# Substitutions in a minibinder against an Hpt domain-containing protein

The target was an Hpt domain-containing protein from a Chloroflexota bacterium.

Target sequence: MSDRQPAVDLTALDRLLDMTGGDVEFLDELVETYLADGPVQLGAMREAALNGSAGGLIRPSHSLKSNSANLGAAHLADLCRVLEATARDGVVDGAIERVAAAEAEFEEVRAALLAVRANR

Starting binder sequence: DFFEFMRDFMKNNDFPEEFIEALEDFERKFLAAKRRGDFEGMKELAEEFLEEFDEFIESNNDDEDASSYTFLRRIFVRIFKNTLKEEEKKLNQ

The two are predicted to dock like this:
């Protein structure tokens, strides 16, 4: 029995589709923007973690948290929430490992979102 | 349920309480217009709220949450268009 959360809550995506009248093209645009932006935010997070910069982790972690939550990627959002919260406390211990976990989870999110598009 | 989505989004993305209150005021007026069957009033209220949304975004363009504000505005426009289309169909049946 797996205790891992799904990378993306497909119900959340279906809800967005329903509210927009089934606008698949709009949803695809949101997904494409997210997938293009994620590596930029993760790169900024990695740089800040490597430099020991708690302040540098705050904005990219907050942004990726929000964007992930908006598309139903709750686990990645939670990883980013922890990164943001610890960074606001001025703590960088464990940040490199936490960023690596977020990077790995983002790849799971990417795969899930691309699978949704491929199955349409 | 559209207003519930908007409220949850705003809270999860740290929108200022003053703007969340603006949404709640819009909700009350919009739903009252809907109960009256006042389709033109519904359109006018939504357009006025969108203008307020645009002013909020412009005034807060350097906020760490600015991208979330723009994201929600895009979603609002799409949901609003769909909602009004459905209400117009009910009035024409």
């Amino acid at each position: 029995m797996s205790d891992r959360q799904p990378a993306v809550d497909l119900t959340a995506l279906d809800r967005l589709l329903d509210m927009t009248g089934g606008d698949v093209e709009f949803l695809d645009e949101l997904v494409e923007t997210y997938l293009a932006d994620g590596p930029v935010q993760l790169g900024a997070m990695r740089e800040a973690a490597l430099n020991g910069s708690a302040g540098g982790l705050i904005r990219p972690s907050h942004s990726l948290k929000s964007n992930s939550a908006n598309l139903g990627a709750a686990h990645l959002a939670d990883l980013c929430r922890v990164l943001e919260a610890t960074a606001r406390d001025g703590v960088v211990d464990g940040a490199i490992e936490r960023v690596a976990a977020a990077e790995a989870e983002f790849e799971e999110v990417r795969a899930a979102l691309l699978a949704v598009r491929a199955n349409r | 349920d559209f207003f519930e989505f908007m409220r949850d989004f705003m809270k999860n993305n740290d929108f200022p309480e003053e703007f969340i209150e603006a949404l709640e005021d819009f909700e009350r007026k919009f739903l009252a217009a809907k109960r009256r069957g006042d389709f033109e009033g519904m359109k006018e209220l939504a357009e006025e709220f969108l203008e307020e949304f645009d002013e909020f975004i412009e005034s807060n363009n350097d906020d760490e949450d600015a991208s979330s504000y723009t994201f929600l505005r895009r979603i609002f426009v799409r949901i609003f268009k769909n909602t009004l289309k459905e209400e117009e169909k009910k009035l024409n049946q």

Every structure and binding outcome below was computed, and none was measured.

1. For the D65P+I79L candidate, binding probably deteriorated, so the starting design remained the incumbent. Proline in the binder's loop gave up the hydrogen bond and packing that D65 had made with target H62. In helix 4, L79 kept the contact with target M19 and also reached T20. The loop change was a plausible cause, but the substitutions were not separated.

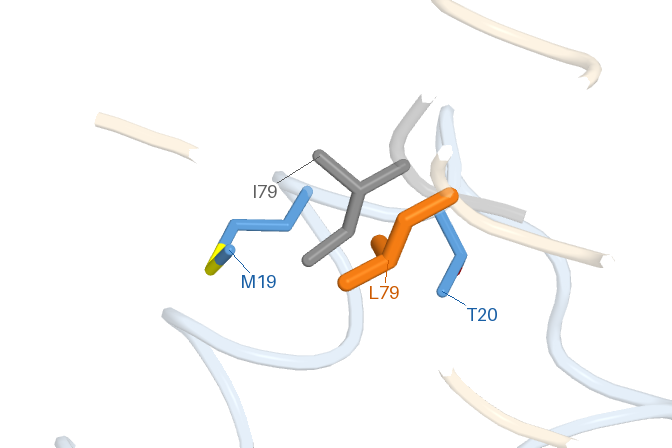
I79L beside target M19 and T20, with the old side chain in gray, the new one in orange and target residues in blue. Throughout, dashed lines are the polar contacts of just the one model drawn; the text follows the consensus of the predictions, so the two can differ.

2. The next candidate was E64T+I79E, and the predicted verdict was a loss. Loop residue E64 had rested against target R59 and formed a salt bridge with R88, while I79 had lain against target M19. The new complex could not be placed reliably, so its contacts were unknown. Removing a charge pair and putting a carboxylate beside methionine could each have been costly.

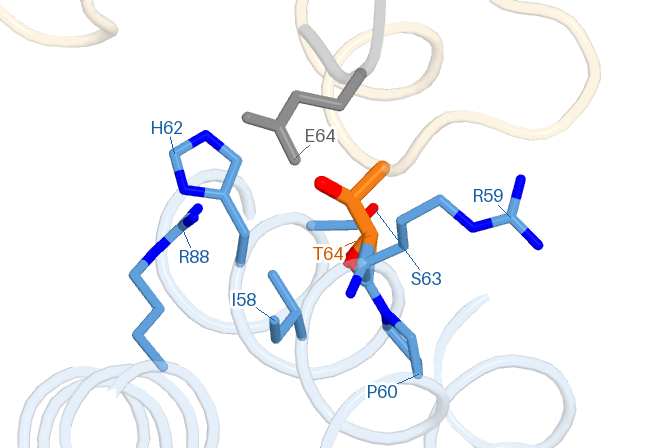
E64T with target R59, H62, S63 and R88 among the residues drawn.

3. Relative to the incumbent, S67A seemed to leave predicted complex formation unaffected and was not retained. This helix 4 serine had only grazed target S63, and alanine made no lasting contact. Although some contacts shifted elsewhere, the hydroxyl apparently contributed little at this stage.

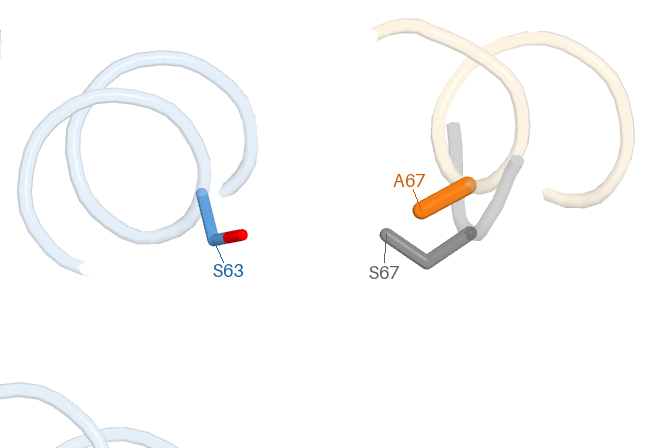
S67A near target S63.

4. The N13L+D63K candidate was predicted to perform on par with the incumbent and was set aside. In helix 1, leucine replaced hydrogen bonds to target S66 and N70 with nonpolar contact at S66, while loop position 63 lost a marginal contact with target R59. New contacts, from binder F5 to target R15 and binder S68 to target N67, may have compensated.

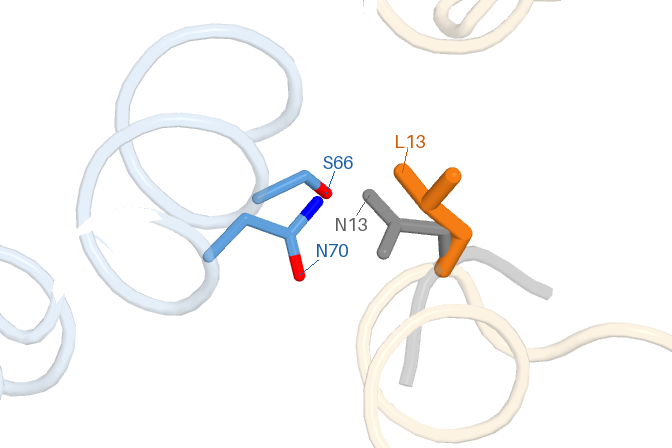
N13L beside target S66 and N70.

5. For D1E, computed affinity stayed level, and the incumbent stood. The binder's terminal aspartate had only brushed target R15, and the longer glutamate found no regular partner, as might be expected at a mobile chain end.

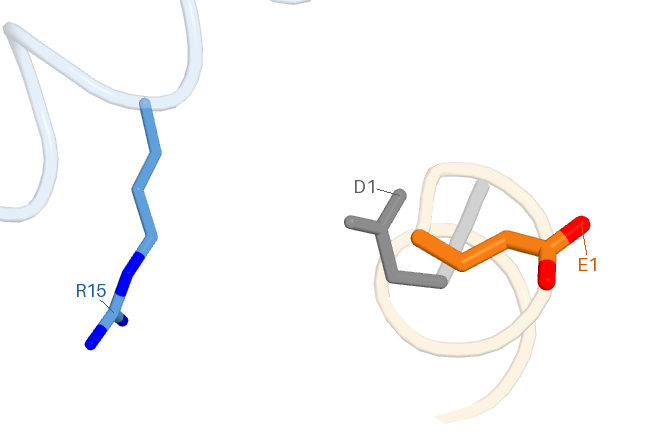
D1E near target R15.

6. With S68E, binding probably improved, and this candidate became the incumbent. The helix 4 serine had scarcely reached target S66 and N70. Glutamate lay against target S63 and S66 and hydrogen-bonded to S63, suggesting that a longer side chain with an acceptor at its tip suited this polar patch. The gain came even though binder D65 lost target H62 and binder I75 lost target F26.

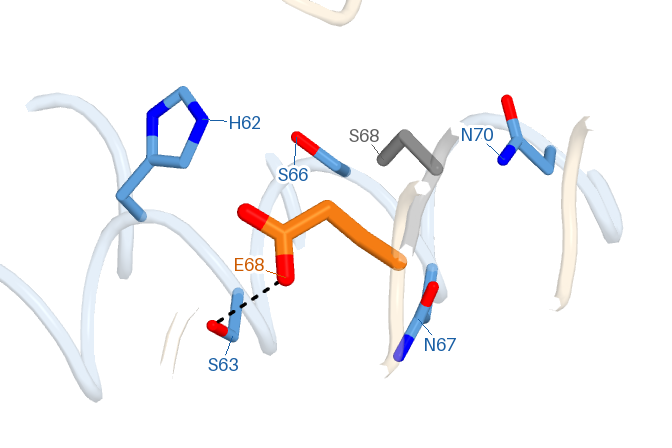
S68E with target H62, S63, S66, N67 and N70.

7. D65T+F71M was assessed next, with a predicted gain as the verdict, and both substitutions were carried forward. Loop position 65 had no persistent target contact before or after. In helix 4, F71 had contacted target L30, N70 and L71, whereas M71 settled against Y34, N67 and N70. Flexible methionine may have fitted this partly polar surface better than a rigid ring, although its effect was not isolated.

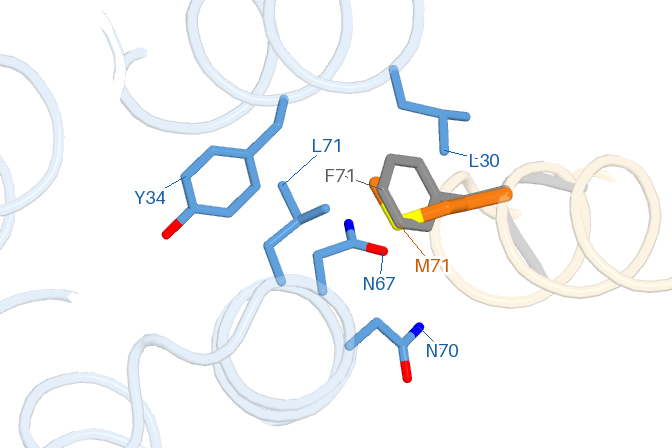
F71M among target L30, Y34, N67, N70 and L71.

8. A66K appeared to disfavor complex formation in the prediction and was dropped. The loop alanine had been at the fringe of target R59, and lysine found no stable partner. Binder S67 lost its hydrogen bonds to target D37 and N67, and binder E68 lost contact with target S66. A positive charge near R59 may have shifted the binder, at a cost that a new salt bridge from binder D62 to that arginine did not repay.

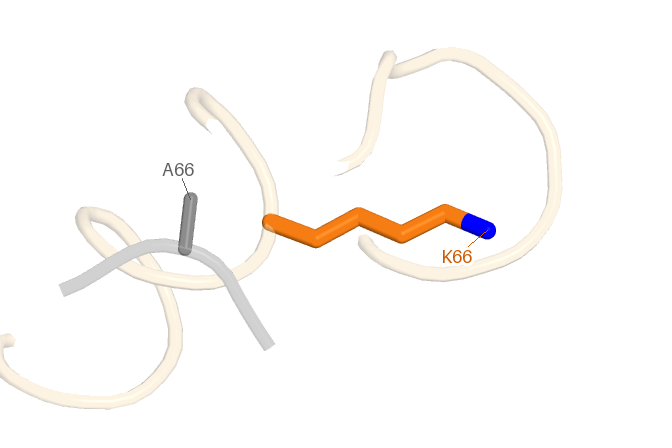
A66K, with the old binder overlaid on the new pose and no target residue close enough to draw.

9. The D8E+E64L candidate was predicted to perform worse than the incumbent. Position 8 in helix 1 lost a faint contact with target R15. Loop residue E64 had no regular partner by this stage, and leucine merely skimmed target H62. Binder E68 moved its hydrogen bond from target S63 to S66, as binder T65 took over S63, and binder F9 lost target L16.

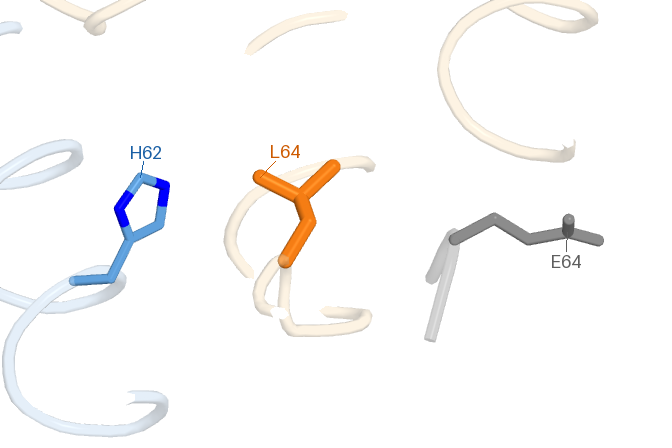
E64L near target H62, with the old binder overlaid on the new pose.

10. For E64L alone, predicted affinity fell, showing that this substitution could account for the previous loss. L64 gained a backbone hydrogen bond to target R59, but the same rearrangement of binder T65, E68 and F9 recurred. The glutamate may have helped position the loop, or complemented the target's nearby arginines, without a fixed contact.

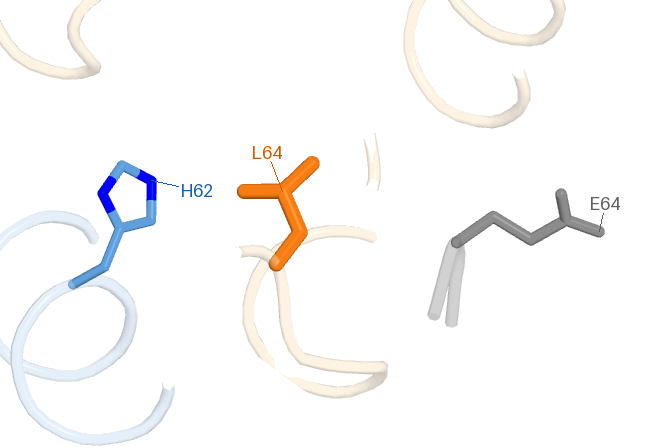
E64L as a single substitution near target H62, with the old binder overlaid on the new pose.

11. With D62K, binding probably weakened, and the incumbent was kept. Neither residue at this loop position held a target contact, and the only loss was between binder F9 and target L16. The contacts explained little, though reversing a charge in a loop near target R59 may have been unfavorable.

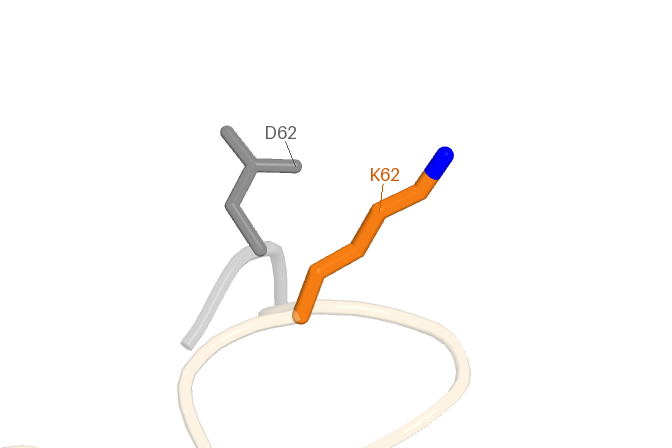
D62K, with no target residue close enough to draw.

12. For F5L+E68I, the computed verdict was a loss. In helix 1, the smaller L5 still met target R15 and M19 but no longer L16. I68 touched target S66 but could not supply the hydrogen bond to S63. Binder S67 also lost its hydrogen bonds, and binder M71 left target Y34. Either substitution could have been responsible.

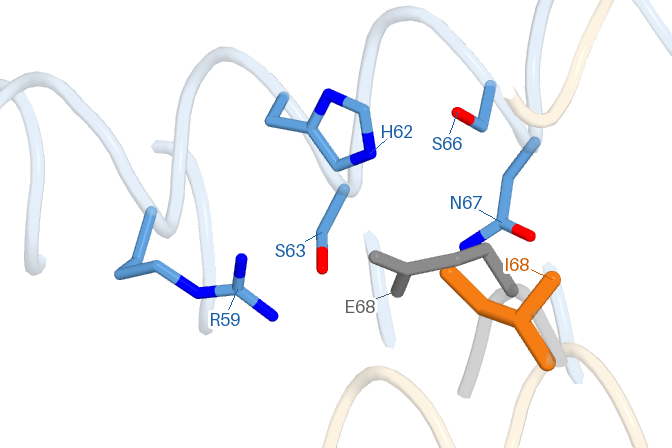
E68I with target R59, H62, S63, S66 and N67.

13. N12F+E68Y was predicted to disfavor complex formation strongly. In helix 1, F12 added target A77 to the existing contact with A69, and Y68 spread across target H62, S63 and S66. However, hydrogen bonds disappeared from binder position 68 to target S63, from binder N13 to target N70 and from binder S67 to target N67. Aromatic bulk at either site may have disturbed this polar network.

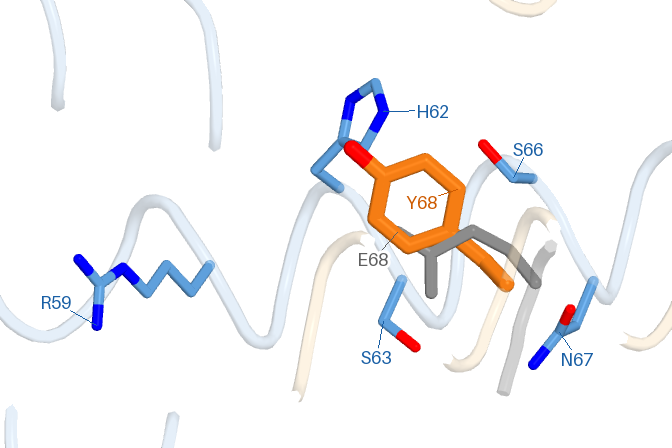
E68Y with target R59, H62, S63, S66 and N67.

14. The F9I+R78K candidate was predicted to outperform the incumbent and replaced it. In helix 1, I9 kept target N70 but relinquished L16. In helix 4, K78 preserved arginine's salt bridge to target D23 and its contacts with T20 and F26, and also lay against D23 itself. Binder R74 regained a hydrogen bond to target T33. Smaller side chains may have let the helices seat better, but neither substitution could be credited alone.

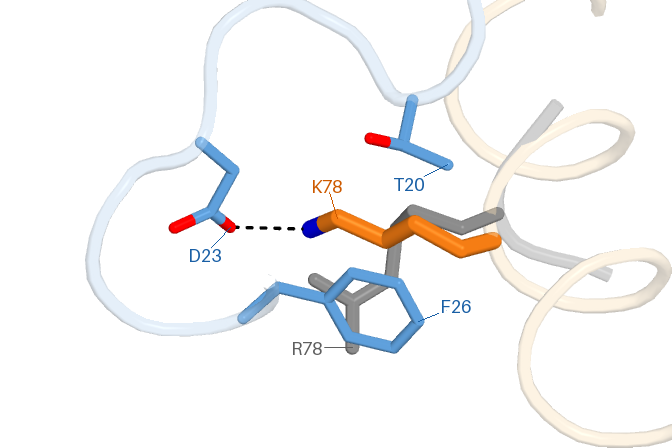
R78K beside target T20, D23 and F26.

15. For D1S+T70D, predicted affinity stayed level, and neither substitution was kept. Position 1 remained at the edge of target M19, and position 70 in helix 4 had no lasting target contact. Binder S67 and E68 lost their hydrogen bonds while binder Y69 gained one to target H62, suggesting that these polar contacts were partly exchangeable.

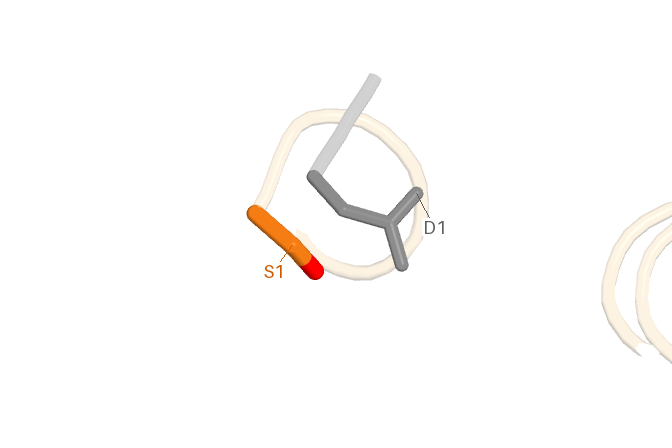
D1S, with no target residue close enough to draw.

16. With K89E+L91I, binding probably persisted unchanged, and the incumbent stood. Both positions lay near the end of helix 4 and engaged the target in neither form, which likely explained why even a charge reversal was tolerated.

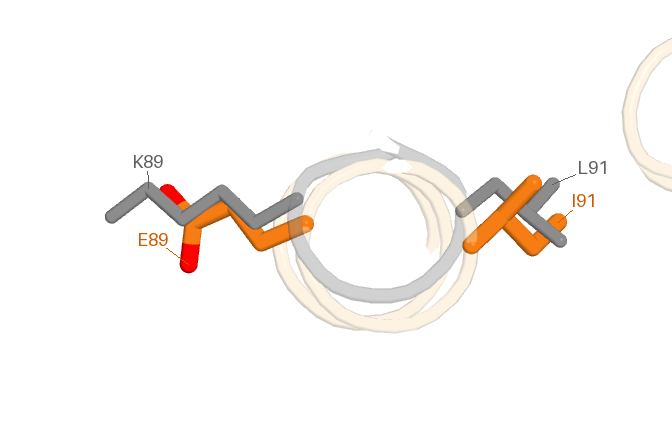
K89E and L91I, with no target residue close enough to draw.

17. D8E was assessed alone, and the predicted verdict was neutral, so it was not adopted. In the incumbent, D8 now formed a salt bridge with target R15, and glutamate preserved it. Either acid apparently served, although binder I9 lost contact with target N70.

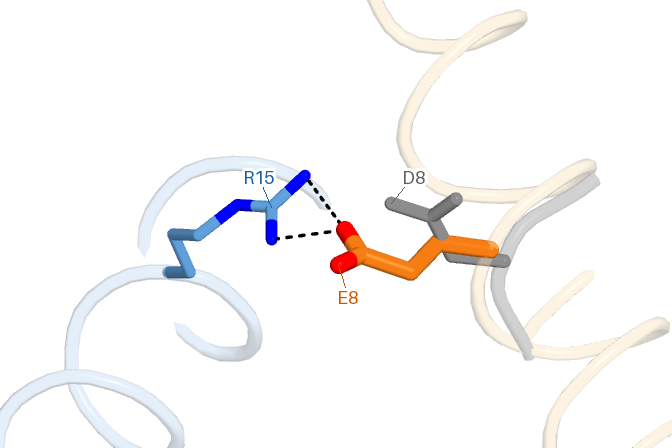
D8E beside target R15.

The best design was candidate 14, carrying F9I+D65T+S68E+F71M+R78K. It was predicted to bind far better than the starting design, and its interface was modelled with confidence.

Final binder sequence: DFFEFMRDIMKNNDFPEEFIEALEDFERKFLAAKRRGDFEGMKELAEEFLEEFDEFIESNNDDETASEYTMLRRIFVKIFKNTLKEEEKKLNQ

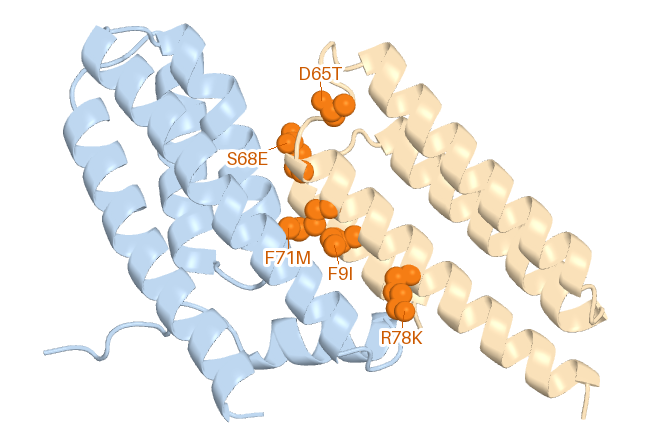
The final complex, with the target in pale blue, the binder in pale orange and side chains that differ from the start as orange spheres.

The predictions favored a binder that presented helices 1 and 4 to this target. Nonpolar side chains at binder F5, I75 and I79 covered the target patch formed by L16, M19 and L30, while binder M71 met target Y34, N67, N70 and L71, and binder I9 met N70. Complementary charges surrounded these contacts: an acid at binder position 8 for target R15, binder D14 for target K65, and binder R74 and K78 for target E29 and D23. The polar stretch of target S63, S66, N67 and N70 was served by hydrogen bonds from binder N13, S67 and E68, with glutamate at 68 the clearest gain from a single substitution.

The predictions disfavored lysine at binder positions 62 and 66 and leucine at 64, all in the loop near target R59. Candidates with isoleucine or tyrosine at 68, or with I79 replaced, also fared worse, though each carried a second substitution. Changes at the binder's ends made little predicted difference.